# Engineering a nanobody against a Triparma radical SAM protein

The target was a radical SAM core domain-containing protein from Triparma, possibly a single domain of it.

Target sequence: MIYLATSPLPPGLIYHLGRSLYVSLTNTSVGLPLLLSRGPSFVMPESSNFSKLPDGYSPKPDQIVSAVNQLWTSDEFDDTGVTFAGAGDPLLELDTLISSANLLKSTNPSKSLTFRVNTNGLFLSPSSLASSLSSASITQVTVALNYATPSEYDSNMSPPEPTSFKTVCEFIEAFVEHDGIDKVTATCVDNGRVDVERVRSFAVDDLGVDEFKVRTYFG

Starting nanobody, numbered sequentially along the chain: QVQLVESGGGLVQAGGSLRLSCAASGYLSNIKGFGWYRQAPGKERELVAGILNVSGLTYYADSVKGRFTISRDNAKNTVYLQMNSLKPEDTAVYYCAASLYKIREPDYWGQGTQVTVSS

This is the structural model for those sequences.
């Protein structure tokens, strides 16, 4: 008799970088997709098990929670939370994001869970958004900044109207200001055409981020 | 090293308007934002409005939304509070504040200016 003690993981839903689990909610982006900003040769490590979500698949909170809880039964992965990320921007699936985080907390009441999100930050009403996220223990955000001037940002990041460089700056500043957000990280891809140290100074000294990270460009 | 000087307070009838000014001077390069606070007799000081330096994003207390507008003139290093449709409940000492990190956690305060709204 063959039985499955655990179900196979839905394709494209979860990947990992080292011991850290990442959850994909959508392949859809706002502005330049985060993975494409890394360059035309960028490929996730084979060991990550990364793939895009299948066409037409919209992950539901129950599926996300079941998959994460299954992986947390092993000692292989960090079980203090997950990062919502992927090929698209998880903030486009806000209801699913919040519901999944809340369900993970309620099904793991003995854990002190903290959740993280990777985003382009091209969303209006960022103070209200920070309140919604923090209420679900999504208290760490990583924002793709990449550039420190409006002309560089707008020409390279393709922010859709009405969004712009002002939008991502409003997003970052609002999240830094918000009492419910524990960490704001800005990132910059070092593509050889941007003054990375100027972007660092702008992010840290002017926008007030907690952390700044440089990402490799794969040309 | 930051000085803040408020002006524009006074006595006004209900339904009237006032514009407060806050002239900022000193070492301002580390300031992340400015706020207007108020303190009515017997009450705690509360944030009324705030403005962040880089984006210009603004914040308002629910009690003043739609009636008060915070703004900034970077050339003059001056922060304004336009107060319209004033009510007796708006009577307070109004303080300008400047913050190194968060507008809810001010590092520098002005001396305050009295606003009195008569019925």
């Amino acid at each position: 008799m063959i039985y499955l003690a655990t179900s196979p993981l839905p394709p494209g839903l979860i990947y990992h970088l080292g011991r850290s689990l990442y959850v994909s909610l959508t392949n859809t982006s706002v502005g330049l997709p985060l993975l494409l900003s890394r360059g035309p040769s960028f490929v996730m490590p084979e060991s990550s098990n990364f793939s895009k979500l299948p066409d037409g698949y919209s992950p539901k909170p129950d599926q996300i929670v079941s998959a994460v809880n299954q992986l947390w039964t092993s000692d292989e992965f960090d079980d203090t939370g997950v990062t919502f990320a992927g090929a698209g921007d998880p903030l486009l699936e806000l209801d699913t994001l919040i519901s999944s985080a809340n369900l993970l907390k309620s099904t793991n009441p003995s854990k002190s869970l903290t959740f993280r999100v990777n985003t382009n930050g091209l969303f209006l009403s960022p103070s209200s958004l920070a309140s919604s996220l923090s209420s679900a223990s999504i208290t760490q955000v990583t924002v793709a900044l990449n550039y420190a001037t409006p002309s560089e940002y707008d020409s390279n990041m393709s922010p859709p109207e009405p969004t712009s460089f002002k939008t991502v700056c409003e997003f970052i500043e609002a999240f830094v200001e918000h009492d419910g957000i524990d960490k704001v990280t800005a990132t910059c891809v070092d593509n050889g055409r941007v003054d990375v140290e100027r972007v660092r100074s702008f992010a840290v000294d002017d926008l007030g981020v907690d952390e700044f990270k440089v990402r490799t460009y794969f040309g | 090293q930051v000085q803040l000087v408020e002006s524009g307070g006074g006595l006004v009838q209900a339904g009237g308007s006032l514009r407060l000014s806050c002239a900022a001077s000193g070492y301002l390069s580390n300031i992340k934002g400015f706020g207007w606070y108020r303190q009515a007799p017997g009450k705690e000081r509360e944030l009324v409005a705030g403005i962040l330096n880089v984006s210009g994003l603004t914040y308002y207390a629910d009690s003043v939304k739609g009636r008060f507008t915070i703004s900034r003139d970077n050339a003059k290093n001056t922060v304004y509070l336009q107060m319209n449709s004033l009510k007796p409940e708006d009577t307070a000492v109004y303080y300008c504040a400047a913050s190194l990190y968060k507008i809810r956690e001010p590092d520098y305060w002005g001396q305050g200016t009295q606003v009195t709204v008569s019925s």

All structures and binding outcomes below were predicted by computation, and none was measured.

## Step 1: F34Y and L52R

With F34Y and L52R, the binder was predicted to outperform the starting design. In CDR2, Leu52 had only packed against target Glu173. Arg52 kept that contact, formed salt bridges with Glu173 and Glu177, and hydrogen-bonded to the backbone of target Leu207. Binder position 34, in CDR1, made no steady contact before or after. Arginine's fit to this acidic helix was the likelier cause, although neither swap was tested alone. This variant became the template.

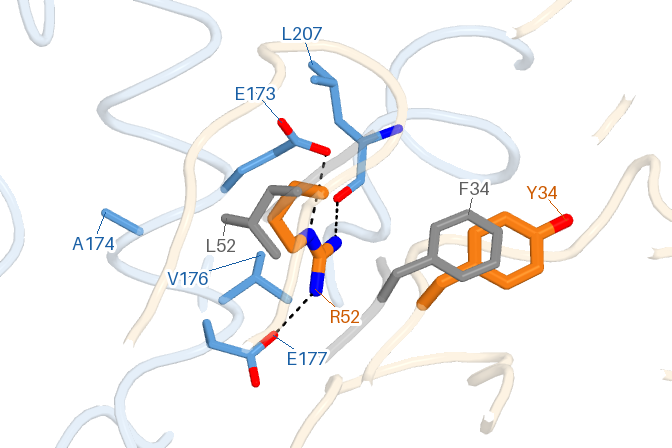
L52R and F34Y near target Glu173, Glu177 and Leu207, with old side chains gray, new ones orange and target residues blue. Dashes in these pictures mark polar contacts in a single prediction; a bond that most other predictions lack is treated as absent in the text.

## Step 2: V54T and S55L

V54T with S55L gave a far worse predicted binder, with no reliable docking. In the template's CDR2, Val54 lay against target Cys169, Phe202, Asp206 and Leu207, while Ser55 hydrogen-bonded to Lys166 and Glu173. Threonine probably suited the largely nonpolar patch poorly, and leucine lacked serine's hydroxyl. The template was kept.

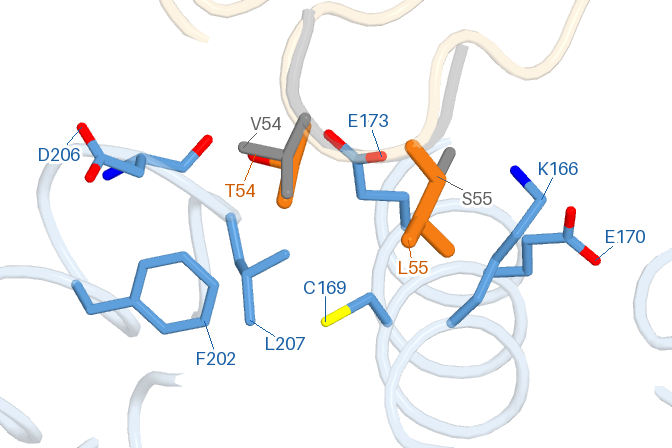
V54T and S55L laid onto the earlier pose, near target Cys169, Glu173 and Phe202.

## Step 3: V54E, G56D and I103R

When V54E, G56D and I103R were introduced, the predicted verdict was severe impairment, and the binder could not be placed with confidence. Binder Val54 had touched target Asp206 and Gly56 had grazed Glu173, so the new carboxylates risked repulsion. The third swap replaced CDR3's Ile103, which had packed against target Glu177.

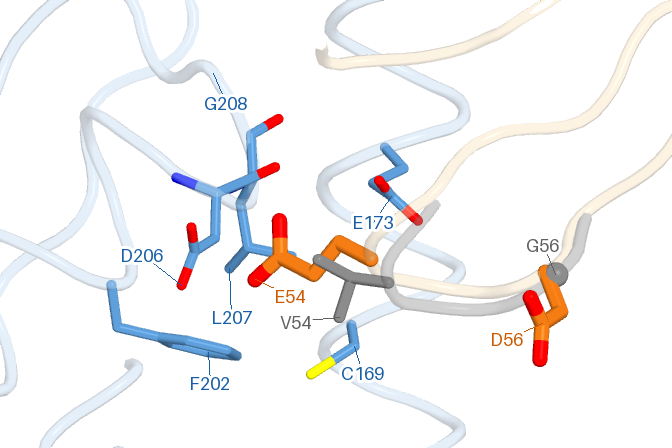
V54E and G56D overlaid on the earlier pose, near target Glu173 and Asp206.

## Step 4: V54R and R104Y

The V54R, R104Y variant was a much weaker predicted binder than the template and had no dependable pose. Despite the acids nearby, arginine was probably too long and polar for the site at target Phe202 and Leu207. Arg104, in CDR3, had bonded to target Glu177 through its backbone, leaving the effect of tyrosine unclear.

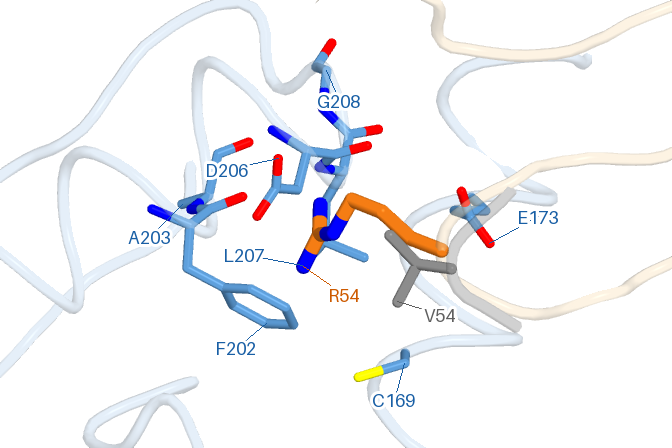
V54R laid onto the earlier pose, near target Phe202, Asp206 and Leu207.

## Step 5: S29L and K102S

S29L and K102S were predicted to leave the binder far less able to bind, and it docked differently. In CDR3, Lys102 had packed against target Glu177, whereas Ser102 met Phe202 and hydrogen-bonded to Asp206. In CDR1, Ser29 had brushed target Asp205 and Asp206, but Leu29 made no steady contact. The lysine may have helped to orient the binder.

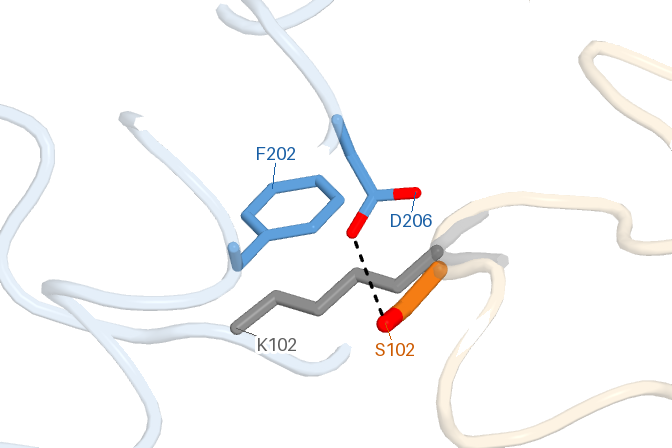
K102S near target Phe202 and Asp206, with the old binder laid onto the new pose.

## Step 6: K32H, S55H and K102I

Against the template, K32H, S55H and K102I together were computed to be far worse, and no convincing complex emerged. Lys32, in CDR1, had packed against target Asp205, Asp206 and Gly208 and bonded to the Asp205 backbone. Losing it and Lys102 removed positive charge facing an acidic surface, while histidine may have crowded the helix beside binder position 55.

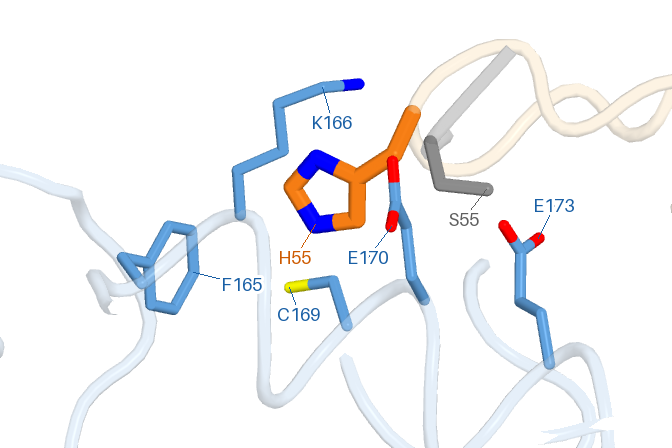
S55H overlaid on the earlier pose, near target Lys166, Glu170 and Glu173.

## Step 7: N30Q and K102L

With N30Q and K102L, the binder was predicted to underperform the template badly, and its placement was uncertain. Asn30, in CDR1, had only skimmed target Asp205, and glutamine was a conservative replacement. Suspicion therefore fell on Leu102, which offered a hydrocarbon surface to target Glu177 but no complementary charge.

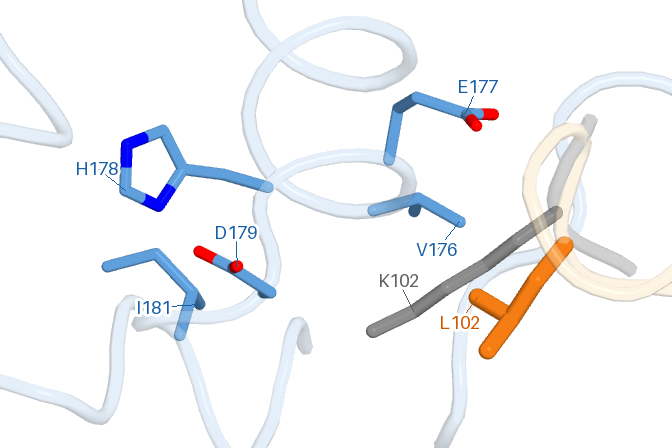
K102L laid onto the earlier pose, near target Glu177, His178 and Asp179.

## Step 8: S29M and K102Y

S29M with K102Y produced a much poorer predicted binder that lacked a trustworthy pose. Binder Ser29 had been peripheral, whereas Lys102 had rested on target Glu177. Serine, isoleucine, leucine and tyrosine had now all fared badly at position 102, suggesting a need for positive charge, although other swaps always accompanied them.

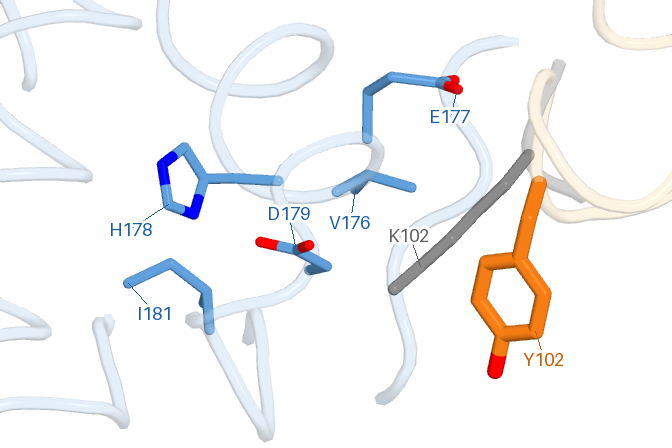
K102Y overlaid on the earlier pose, near target Glu177 and Asp179.

## Step 9: R52Y and Y101D

When R52Y and Y101D were introduced, the forecast was a large loss of binding, with no settled docking. Tyrosine could not reproduce the salt bridges from binder Arg52 to target Glu173 and Glu177. In CDR3, Tyr101 had packed on target Val176 and hydrogen-bonded to Asp210; aspartate lacked the ring and would probably repel that partner.

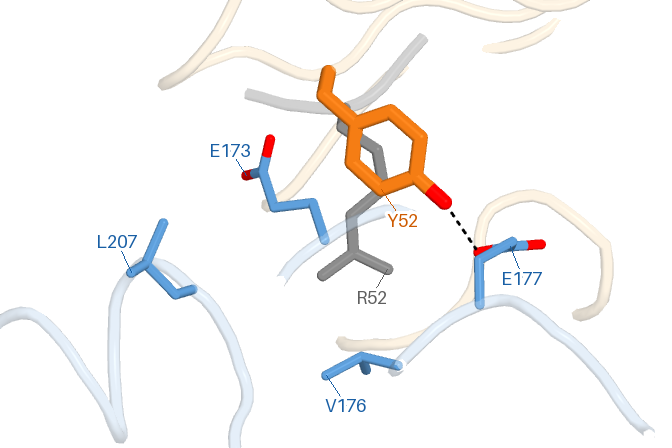
R52Y near target Glu173, Glu177 and Leu207.

## Step 10: Y101N and I103N

The Y101N, I103N variant was predicted to bind far more weakly than the template, and its position was unresolved. Both swaps put a small polar amide where a larger CDR3 side chain had packed, Tyr101 on target Val176 and Ile103 on Glu177. Like aspartate, Asn101 was probably too short to span Val176 and Asp210.

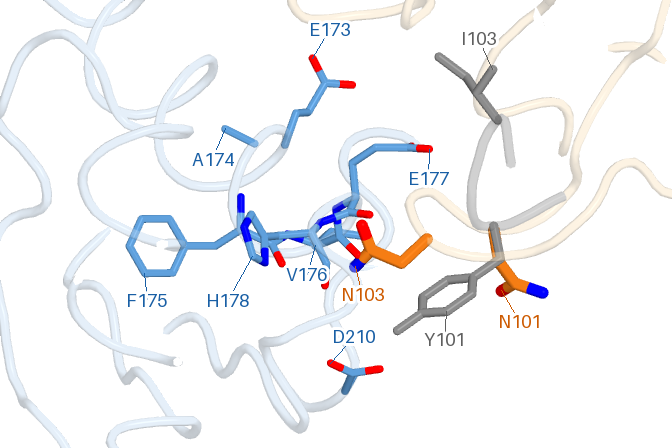
Y101N and I103N laid onto the earlier pose, near target Val176, Glu177 and Asp210.

## Step 11: V54W, S55R and I103K

V54W, S55R and I103K were expected to leave the binder much less able to bind, and no credible pose was found. Binder Val54 and Ser55 had sat close against the target helix around Cys169 and Glu170, where tryptophan and arginine probably lacked room. Lys103 also gave up the branched side chain that had rested on target Glu177.

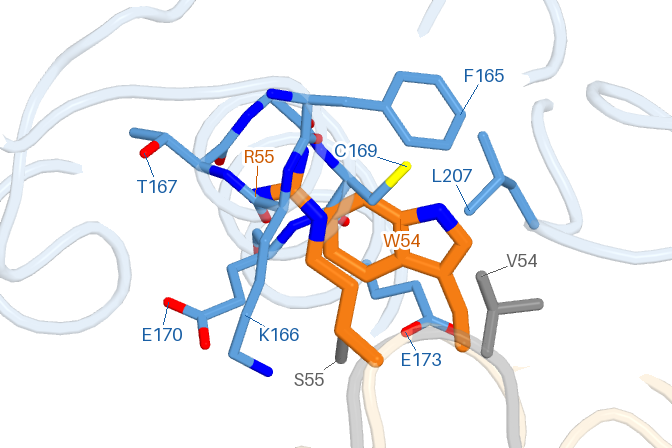
V54W and S55R overlaid on the earlier pose, near target Lys166, Cys169 and Glu173.

## Step 12: N30D and V54L

Relative to the template, N30D with V54L was computed to be far worse, although the binder still docked. Leu54 kept target Phe202, Asp206 and Leu207 but exchanged Cys169 for Glu173. Asp30 lost asparagine's faint contact with target Asp205. Elsewhere, some new packing appeared, but binder Tyr101 left Val176 and Arg104 lost its backbone bond to Glu177. The larger leucine may have shifted the interface, or the added acid may have been repelled.

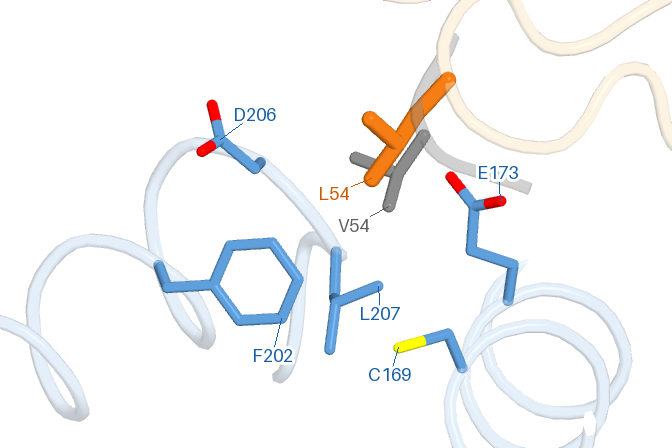
V54L near target Cys169, Glu173, Phe202 and Leu207.

## Step 13: Y59D and E105R

With Y59D and E105R, the binder was predicted to outperform the template. In CDR3, Glu105 had made no steady contact, whereas Arg105 formed a salt bridge with target Asp179. In CDR2, Asp59 gave up tyrosine's packing on target Glu177. Binder Val54 also gained a backbone bond to Glu173, and Leu57 reached Glu170. The charge reversal plausibly helped, but its share was not isolated. Both swaps entered the template.

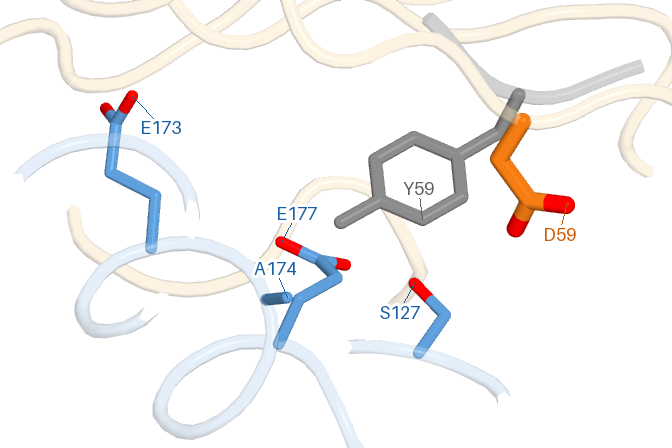
Y59D near target Ser127 and Glu177.

## Step 14: S29R and L57V

S29R with L57V made a far worse predicted binder, even though Arg29 turned a glancing contact into a salt bridge with target Asp206. In CDR2, Leu57 had packed on target Glu170 and Ala174, but the shorter valine scarcely reached Ala174. Binder Val54 also lost Cys169. The new ion pair apparently could not offset the lost packing.

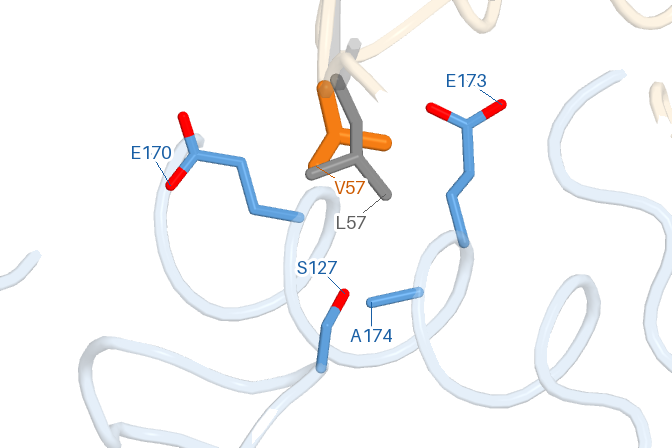
L57V near target Glu170 and Ala174.

## Step 15: N53A, V54Y and I103K

When N53A, V54Y and I103K were introduced, the predicted result was heavy impairment, with no well-defined complex. Asn53, in CDR2, had only grazed target Glu173. The likelier causes were tyrosine's bulk in the Val54 site, beside target Phe202, and the loss of isoleucine's fit against Glu177.

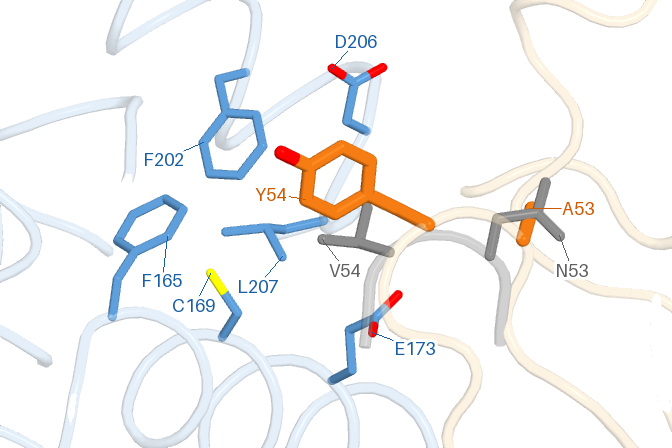
V54Y and N53A laid onto the earlier pose, near target Glu173, Phe202 and Leu207.

## Step 16: V54H and R104L

The V54H, R104L variant was a far weaker predicted binder than the template and could not be docked reliably. Histidine brought a polar ring to the site between target Cys169 and Leu207, which seemed to require valine's compact, nonpolar shape. Leu104 could in principle have kept the backbone bond to target Glu177, but it removed a positive charge.

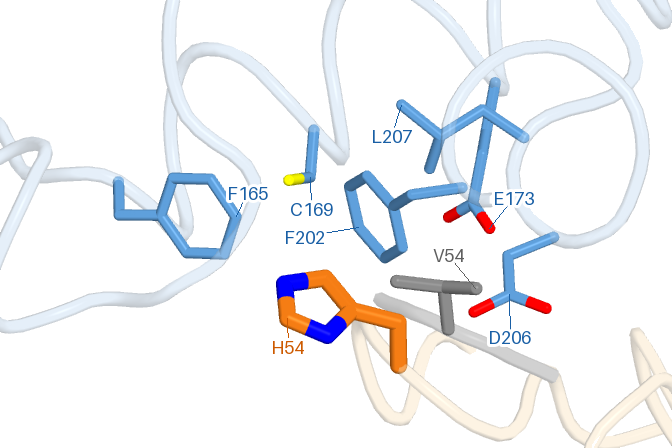
V54H near target Cys169, Phe202 and Leu207.

## Step 17: S29G, N53K and R105N

S29G, N53K and R105N were predicted to leave the binder better able to bind. Where Asn53 had brushed target Glu173, Lys53 formed a salt bridge with Asp206, the most plausible source of the gain. Gly29 remained marginal. Asn105 gave up the bridge to target Asp179, showing it to be dispensable here, and binder Lys32 lost its bond to the Asp205 backbone. This variant became the template.

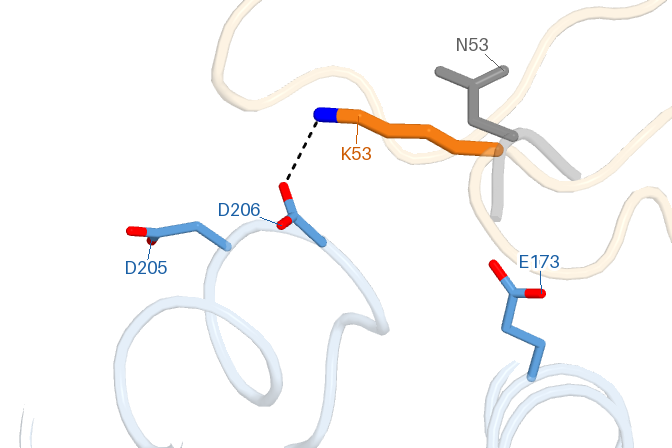
N53K near target Glu173, Asp205 and Asp206.

## Step 18: L57R and I103L

Compared with the template, L57R with I103L was computed to be far worse and yielded no secure pose. Binder Leu57 had packed on target Glu170 and Ala174, and arginine, like valine, probably matched that surface poorly. Leu103 preserved hydrophobicity but changed the branching next to a backbone that had bonded to target Glu177. Either swap could have been responsible.

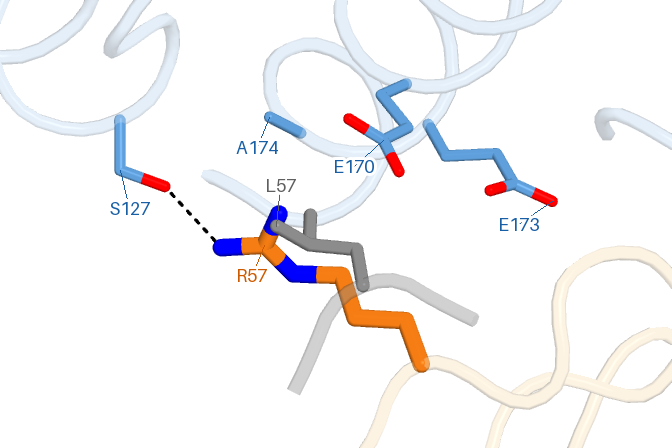
L57R near target Glu170, Glu173 and Ala174.

## What the target favored

The best design came from step 17 and carried S29G, F34Y, L52R, N53K, Y59D and E105N. It was predicted to bind far better than the starting nanobody, through a confidently modelled interface.

Final sequence: QVQLVESGGGLVQAGGSLRLSCAASGYLGNIKGYGWYRQAPGKERELVAGIRKVSGLTDYADSVKGRFTISRDNAKNTVYLQMNSLKPEDTAVYYCAASLYKIRNPDYWGQGTQVTVSS

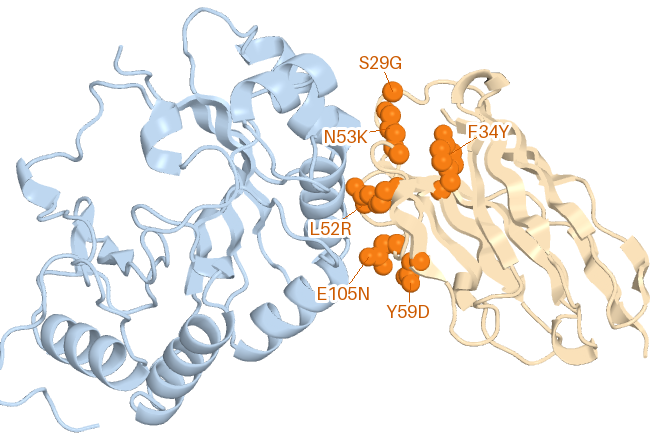
The final complex, with the target pale blue, the binder pale orange and side chains that differ from the start as orange spheres.

The predictions favored long, positive side chains facing the target's acids: binder Arg52 at Glu173 and Glu177, Lys53 and Lys32 at Asp206, and Lys102 at Glu177 and Asp179. They also favored a close fit in CDR2, with compact, nonpolar Val54 against target Cys169, Phe202 and Leu207, small Ser55 hydrogen-bonding to Lys166 and Glu173, and Leu57 covering Glu170 and Ala174. In CDR3, Tyr101 spanned target Val176 and Asp210, while Ile103 and Arg104 held Glu177 through their backbones.

Because swaps always came in groups, these preferences remained inferences. The predictions argued against added bulk or polarity at binder position 54, large residues at 55, short ones at 101, and replacing Leu57, Lys102 or Ile103. Positive charge appeared to help only where the existing packing survived.